# Fitting an antibody to a charged surface on a cyanobacterial phosphatase

A protein surface rich in charged side chains poses a chemical problem. Its polar groups are comfortable in water, and a binder that covers them has to replace that water with suitable partners while also fitting the nonpolar atoms between them. Our target, a phosphatase from Cyanophyceae, offers such a surface, and our binder is an antibody Fv with a heavy and a light chain. The structures and outcomes are all computed, so read every effect on binding as a prediction.

Target sequence: MAQIYNFLQLEDDIATAGQPTEAQFAAIQAAGYHVVINLAPPSSTNALPNEQALVEAQGMTYVHIPVLWEEPTLADVQQFFGILQAYAETPVFIHCAKNMRVSAFMYLYRRLCEGVDETVAKRALHAMWVPNDRWQTFIEQVVQYYQQH

Starting antibody: VH: EVQLQESGPSLVKPSQTLSLTCSVTGDSFTSNLISWIRKFPGNKLEYMGYISGEGDTEYHPSLKSRISITRDTSKNQYYLQLNSVTTEDTATYYCASGPFDVWGAGTTVTVSS VL: DIVLTQSPATLSVTPGDSVSLSCRASQSVRSHLHWYQQKSHESPRLLIKYRSDSMSGIPSRFSGSGSGTDFTLSINSVETEDFGMYFCQQEYHAILTFGGGTKLEIK

The two are predicted to dock like this:
């Protein structure tokens, strides 16, 4: 598990990472994960065109929420939150290309859904990257939306 | 594997600046958030703050006026500076990786005249 | 600041005993509570994240449970290598805080 690119466990029974290799899905299943969520679009670096089949061959559930690097959306976040809440009692493995999209989406989830303090959630995000101007603006817009609704 | 090692003086006089170095060896340090934690006599642990790989810092509010955490990426070294120390800053100082899964060995600093 | 109160402060046991170490938070930390072991002359070692998730290489005799304000680290059949300090730490409220520790020592 720790050998998976940019691996980080962030919540109870939630692991996050960059793109696993084809062979690593067996290790993910063996570690007890039942659901794989992929936030990388098919055009991402090292994307596996057959990933759904690889995941399902291990007996795991595959969920694909392609998040455009240049244009993440509130709808992407809402879908992501809904999937995590639906699988709240199940070990979940979440990945994109480099764990940059995932760490930003987990920051939002931890802060907005789990009630984790903003500075604590930010520390975990900063362990992976400091969001660029586009992603910082997106994060702030999502936070504003949830604080108004 | 990533390894962390703290270094610096073992004795500092009151009102002086405590300066410590955390040296990182092993794998490429790209995840690269380093935190400082200290353990007081009596076994109380205190989180002090962090520096990210891009140089962003966060500090414990009680230390914010006296603390500086910096880095030199070319040397894989991280620095803690604590100004205006008192005997209450006597502690063992640790650096740790971002998720606190790897800790340095610690360095004990005594603040005494 | 959130206060984490660990009890007992010292626990004297014979190898083979099973024990429970308590950590109580002054406010809810939900599941965001971690456990560390620190043996004499060593740095802290992360044992358990998020109340119950064991780190790689941690013996199965260690387990964690609880939620909200009350958390327990259990050690089934203590071994001689287990003696030392145990700390809880919260990662939910703004200032990351540690408990005062429980010393596990040989009777």
């Amino acid at each position: 598990m720790a050998q998976i690119y940019n691996f980080l466990q962030l919540e109870d029974d939630i692991a996050t990472a960059g793109q696993p290799t084809e062979a690593q899905f067996a290790a993910i299943q063996a570690a007890g994960y039942h659901v794989v969520i992929n936030l990388a679009p098919p055009s991402s670096t090292n994307a596996l065109p057959n990933e759904q089949a690889l995941v399902e061959a291990q007996g795991m559930t595959y969920v694909h929420i392609p998040v455009l690097w240049e244009e993440p959306t509130l709808a992407d976040v809402q879908q992501f939150f809904g999937i995590l809440q639906a699988y709240a009692e199940t070990p979940v493995f979440i990945h994109c290309a480099k764990n940059m999209r995932v760490s930003a989406f987990m920051y939002l989830y931890r802060r907005l859904c789990e009630g984790v303090d903003e500075t604590v959630a930010k520390r975990a995000l900063h362990a992976m990257w400091v969001p660029n101007d586009r992603w910082q603006t997106f994060i702030e817009q999502v936070v504003q939306y949830y604080q108004q609704h | 594997e990533v390894q962390l090692q703290e270094s610096g003086p073992s004795l500092v006089k009151p009102s002086q600046t405590l300066s410590l170095t955390c040296s990182v060896t092993g794998d490429s340090f790209t995840s690269n958030l380093i935190s400082w934690i200290r353990k007081f006599p009596g076994n109380k642990l205190e989180y002090m703050g962090y520096i990210s790989g891009e140089g962003d810092t966060e500090y414990h509010p009680s230390l914010k006026s006296r603390i500086s955490i910096t880095r030199d990426t070319s040397k894989n070294q991280y620095y803690l500076q604590l100004n205006s120390v008192t005997t209450e800053d006597t502690a063992t100082y640790y650096c740790a990786s971002g998720p606190f899964d790897v800790w340095g060995a610690g360095t004990t600093v005594t603040v005494s005249s | 600041d959130i206060v984490l109160t660990q009890s007992p402060a010292t626990l004297s046991v014979t190898p083979g005993d099973s024990v429970s170490l308590s950590c109580r938070a002054s406010q809810s930390v939900r599941s965001h509570l971690h456990w560390y072991q620190q043996k004499s002359h060593e740095s802290p070692r992360l044992l358990i994240k998020y109340r119950s998730d064991s780190m790689s290489g941690i013996p199965s005799r260690f387990s964690g449970s609880g939620s909200g304000t009350d958390f327990t680290l259990s050690i089934n059949s203590v071994e001689t290598e287990d003696f030392g300090m145990y700390f809880c730490q919260q990662e939910y409220h703004a200032i990351l805080t540690f408990g005062g520790g429980t010393k596990l020592e040989i009777k």

Numbering is sequential along each chain. Antibody residues are labeled heavy or light, and residues without a chain label belong to the target.

At the start, the heavy chain covers a helical stretch containing K122, R123, H126 and A127, along with the loop residue V130. The light chain meets Q9 through D12 and E114 through D117, and it also reaches V120 and R123. We compare each variant with the template, the best design up to that point.

## Light H32Y/D53V

This pair of mutations is predicted to improve binding. In CDR-L1, light Y32 does what the histidine did, hydrogen bonding to E11 and packing against E11 and V116. In CDR-L2, light D53 hydrogen bonds to Q9 but lies near the like charges of D12 and D13. Valine gives up that bond, removes the charge and rests against Q9 and D12.

Relief of repulsion is a plausible explanation, although we cannot divide the credit between two simultaneous mutations. Both enter the template.

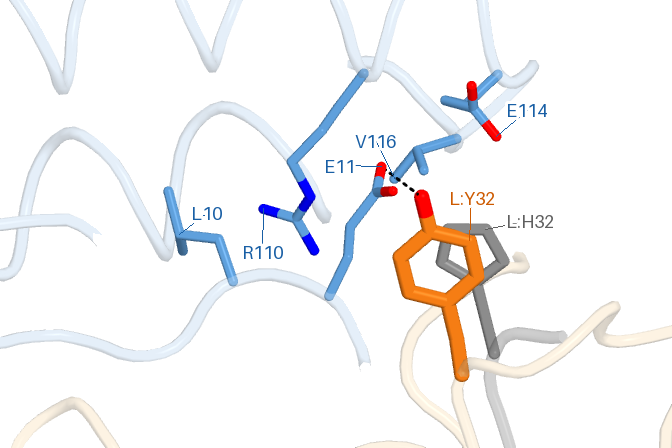
Light H32Y beside target E11 and V116, with the old side chain in gray, the new one in orange and target residues in blue. These views use one predicted model apiece and draw its polar contacts as dashes; only those that persist from model to model count as bonds in the text.

## Light H93S

Predicted affinity is lower with serine at this CDR-L3 position. The histidine only grazes D117 and V120, and serine grazes V120 alone. Farther away, R123 loses its hydrogen bonds to heavy S35 and the heavy G98 backbone, as well as its contact with heavy F100. The small local change explains little, so the cost may be indirect. We keep the histidine.

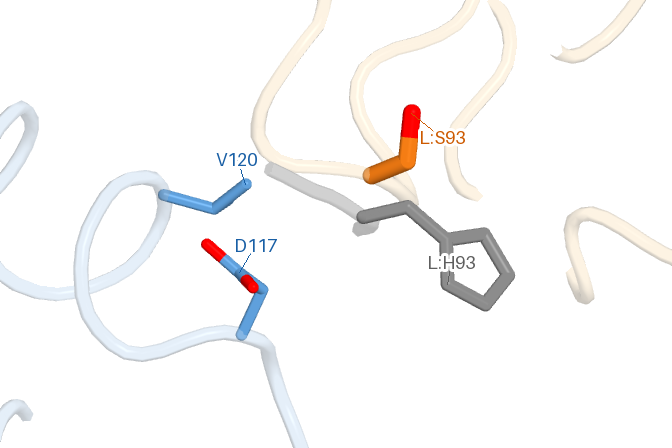
Light H93S with target D117 and V120.

## Light R51N

This variant ranks about level with the template. Light R51 in CDR-L2 forms a salt bridge with D12, whereas asparagine finds no lasting partner. An ion pair can be worth little when water solvates the separated charges well, which may be the case here. The template is unchanged.

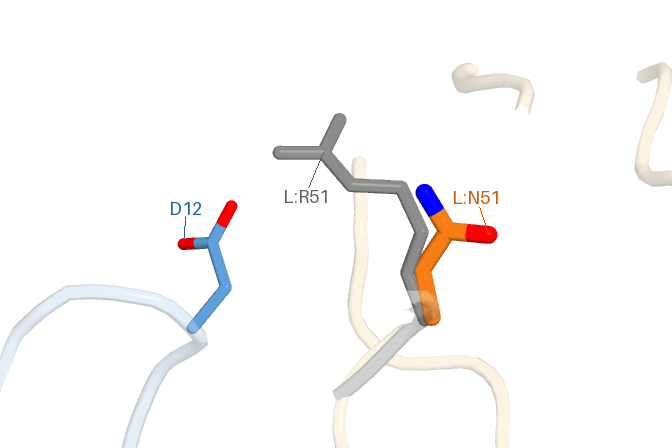
Light R51N with target D12.

## Light L96R

Arginine here is predicted to impair binding severely. Light L96 in CDR-L3 lies against V120 and R123, and the variant yields no reliable bound arrangement from which to read new contacts. We can infer that a longer, positive side chain fits poorly between a valine and another arginine. Leucine stays.

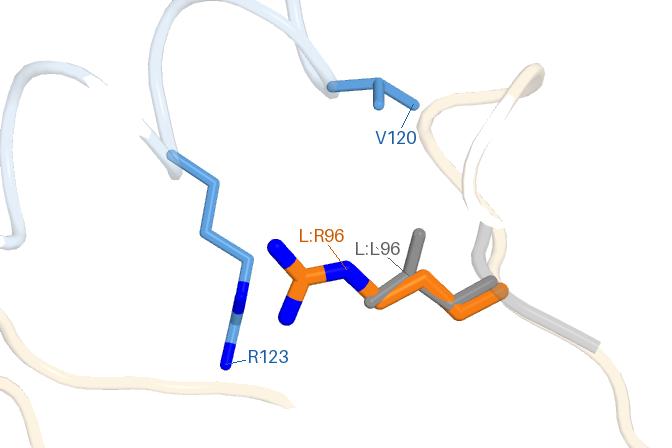
Light L96R near target V120 and R123, with the variant superimposed on the template's pose.

## Heavy S52T

The threonine variant ranks better. Heavy S52 in CDR-H2 hardly reaches H126 and V130, while threonine packs against both. Heavy N32 also gains contact with A127 and hydrogen bonds to the backbones of H126 and A127.

Threonine keeps the hydroxyl and adds a methyl group, which probably fills a small gap and may help seat the neighboring loop. Heavy T52 joins the template.

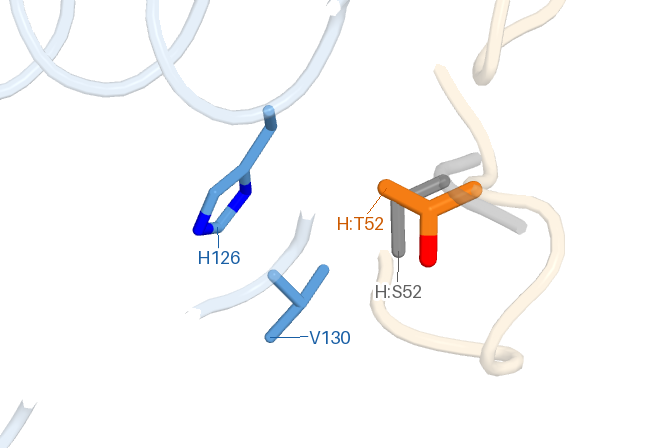
Heavy S52T with target H126 and V130.

## Heavy S35R

Predicted affinity falls sharply with this CDR-H1 mutation. Heavy S35 hydrogen bonds to R123, but with arginine in its place the complex cannot be modeled with confidence. Crowding and charge repulsion are both likely, echoing light L96R on the other chain. We retain serine.

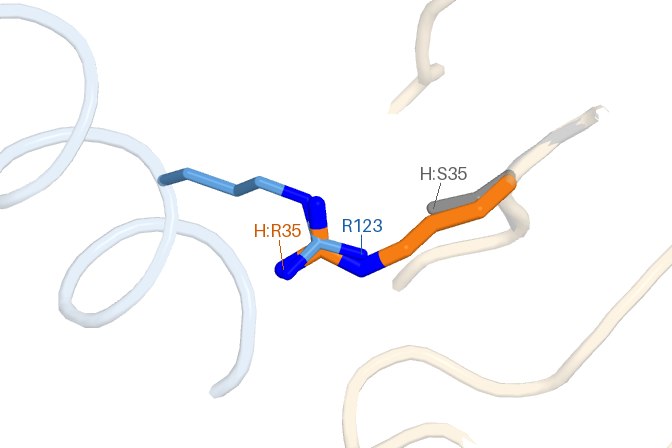
Heavy S35R near target R123, with the variant overlaid on the template's pose.

## Heavy N32D

Aspartate is predicted to diminish binding. Heavy N32 in CDR-H1 hydrogen bonds to the backbones of H126 and A127 and packs against A127 and M128. Aspartate holds no stable contact, and the bond from heavy E54 to V130 disappears too.

The two side chains have nearly the same shape, but only asparagine can donate a hydrogen bond to a backbone carbonyl. That difference, along with the added charge, could explain the result. Asparagine remains.

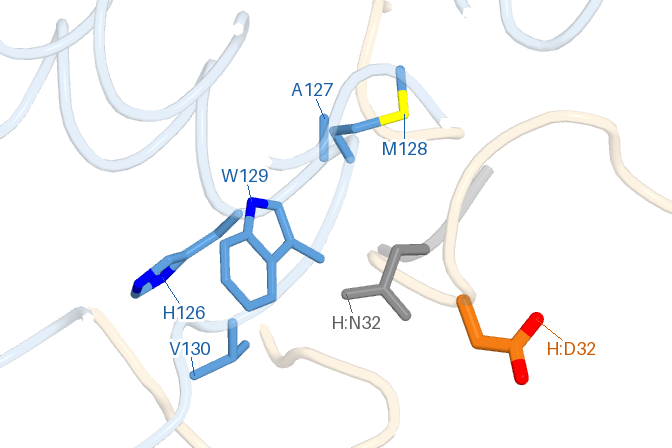
Heavy N32D with the target segment from H126 to V130.

## Heavy N32D/light Y32L

Together these mutations rank far worse than the template, and no dependable pose emerges. Besides the loss of the heavy N32 amide, leucine removes the ring that lies against E11 and V116 and the hydroxyl available to bond with E11. Heavy N32D alone is less damaging, so light Y32L appears to add to the harm, though it is not tested by itself. Neither is kept.

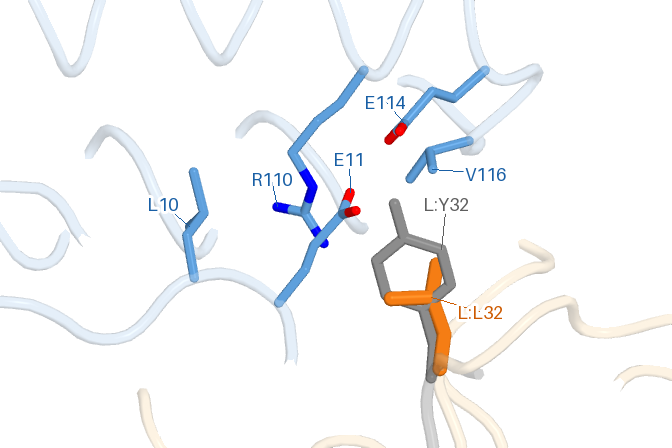
Light Y32L with nearby target residues, including E11 and V116.

## Heavy Y50E

This CDR-H2 mutation is predicted to impair binding greatly. Heavy Y50 packs against R123 and H126 and hydrogen bonds to H126. Glutamate exchanges all of that for a salt bridge with R123, while heavy N32 loses its bonds to H126 and A127. Complementary charge seems a poor substitute for a broad ring that engages both residues. Tyrosine stays.

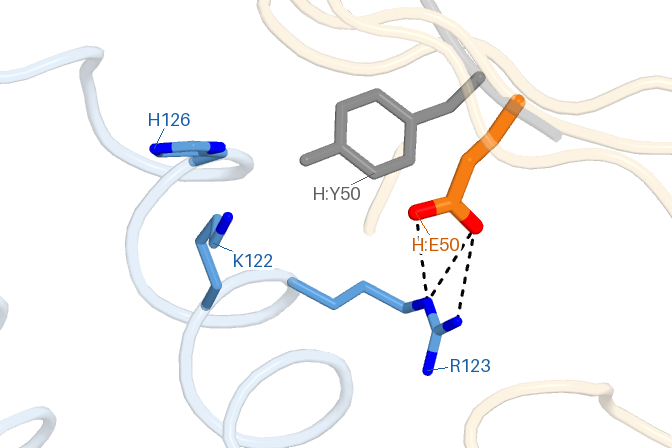
Heavy Y50E with target K122, R123 and H126.

## Heavy E54K

Reversing this CDR-H2 charge lowers predicted affinity. Lysine still touches V130 but loses the glutamate's hydrogen bond to its backbone, and heavy N32 loses its bond to the H126 backbone. A carboxylate can accept a hydrogen bond from a backbone NH and lysine cannot, which offers a likely reason. We keep glutamate.

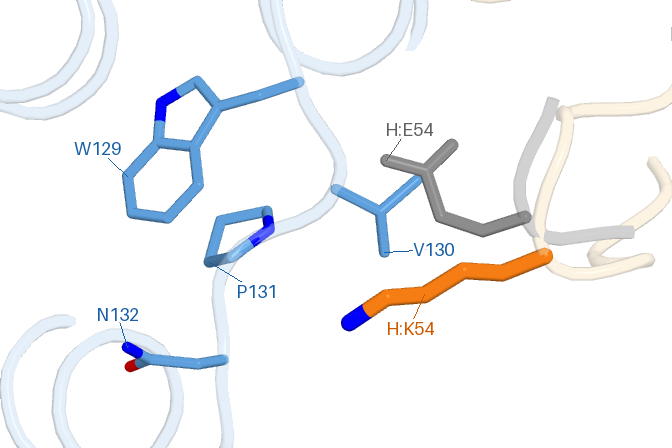
Heavy E54K with the target segment from W129 to N132.

## Heavy P99L

Leucine at this CDR-H3 position is predicted to boost binding. Proline makes no persistent contact, whereas leucine reaches R123, A124 and A127. The partners of R123 also change: it gains a salt bridge with light E91 and loses hydrogen bonds to heavy S35 and Y47.

Alanines leave room on a helix face, and leucine plausibly fills it while covering the hydrocarbon part of the arginine. Heavy L99 becomes part of the template.

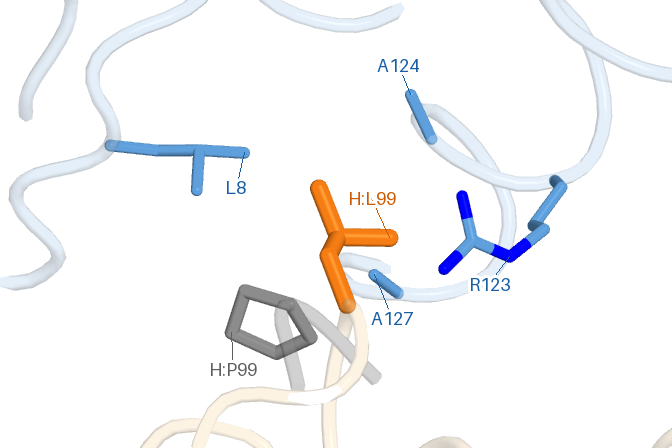
Heavy P99L with target L8, R123, A124 and A127.

## Light Y50T

Predicted affinity is essentially unchanged. Light Y50 in CDR-L2 spans Q9 through D12 and hydrogen bonds to the L10 backbone. Threonine packs only against E11 and bonds to the D12 backbone. Meanwhile, light Y32 gains hydrogen bonds to R110 and E114, and light E91 loses a salt bridge with R110. These exchanges may roughly cancel, and the template keeps tyrosine.

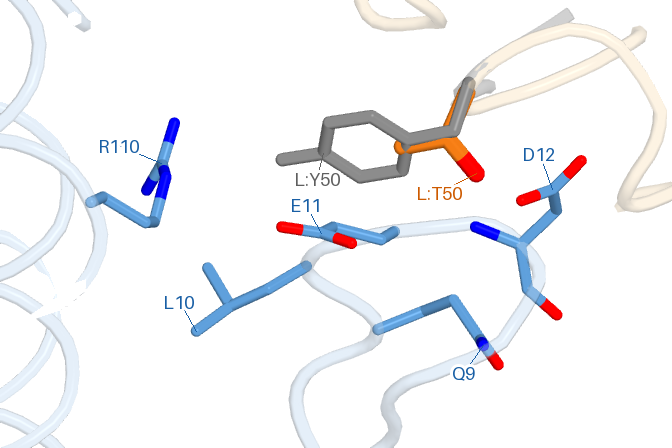
Light Y50T with target Q9 through D12 and R110.

## Heavy Y50D

The aspartate variant ranks worse. Like glutamate, it forms a salt bridge with R123 but abandons the tyrosine's contacts with H126. Heavy E54 also loses its bond to V130, and heavy D56 its packing there. A shorter acid apparently cannot replace the ring either, so we discard it.

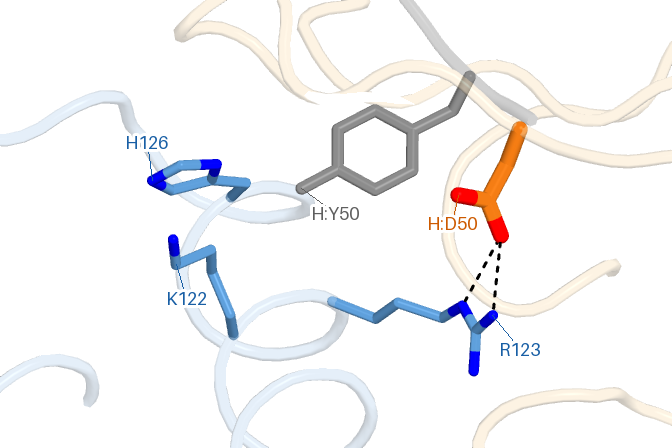
Heavy Y50D with target K122, R123 and H126.

## Light V53I

Isoleucine has no clear effect on predicted binding. It contacts Q9 and D12 just as valine does, so the extra carbon seems to find nothing useful to cover. Valine remains.

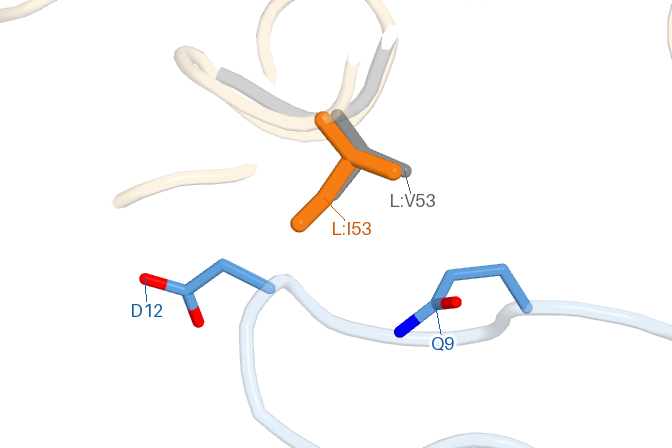
Light V53I with target Q9 and D12.

## Heavy Y50E

On the template that now carries heavy L99, glutamate is again predicted to diminish binding, though less drastically. It both packs against R123 and forms a salt bridge with it, yet the tyrosine's hold on H126 is gone. The salt bridge between heavy E58 and K122 is lost as well. Every acidic variant here lets go of H126, suggesting that this contact matters. Tyrosine is retained.

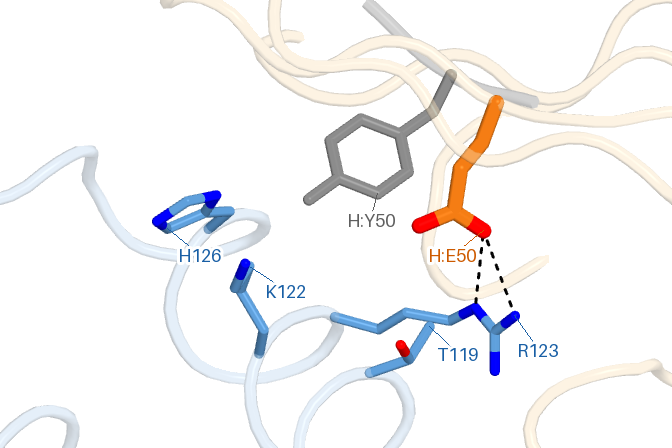
Heavy Y50E with target T119, K122, R123 and H126.

## The final design

The best design carries heavy S52T/P99L and light H32Y/D53V. Its predicted affinity is much higher than that of the starting antibody, and its interface is modeled with confidence.

Final antibody: VH: EVQLQESGPSLVKPSQTLSLTCSVTGDSFTSNLISWIRKFPGNKLEYMGYITGEGDTEYHPSLKSRISITRDTSKNQYYLQLNSVTTEDTATYYCASGLFDVWGAGTTVTVSS VL: DIVLTQSPATLSVTPGDSVSLSCRASQSVRSYLHWYQQKSHESPRLLIKYRSVSMSGIPSRFSGSGSGTDFTLSINSVETEDFGMYFCQQEYHAILTFGGGTKLEIK

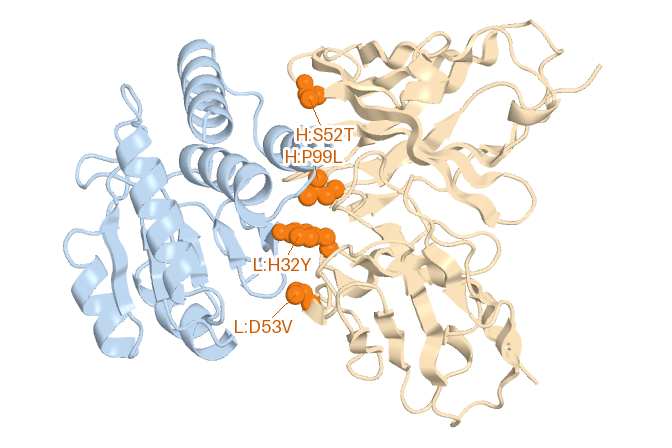
The final complex, with the target in pale blue, the antibody in pale orange and side chains that differ from the start as orange spheres.

## What this target wants from a binder

The predictions favor close packing along the helix from V120 to A127. Leucines suit heavy 99 and light 96, tyrosine at heavy 50 engages both R123 and H126, and threonine at heavy 52 fits against H126 and V130. Nearby backbone groups are well served by an amide at heavy 32 and a carboxylate at heavy 54.

On the light chain, the favored combination is tyrosine at 32, against E11 and V116, with valine or isoleucine at 53, beside D12. Light 50 and 51 tolerate the smaller polar residues tried, while light 93 prefers histidine to serine despite its marginal contact.

The predictions argue against arginine at heavy 35 or light 96, close to R123, and against aspartate at heavy 32 or lysine at heavy 54. They also disfavor trading the heavy Y50 ring for an acid, even though the acid gains a salt bridge.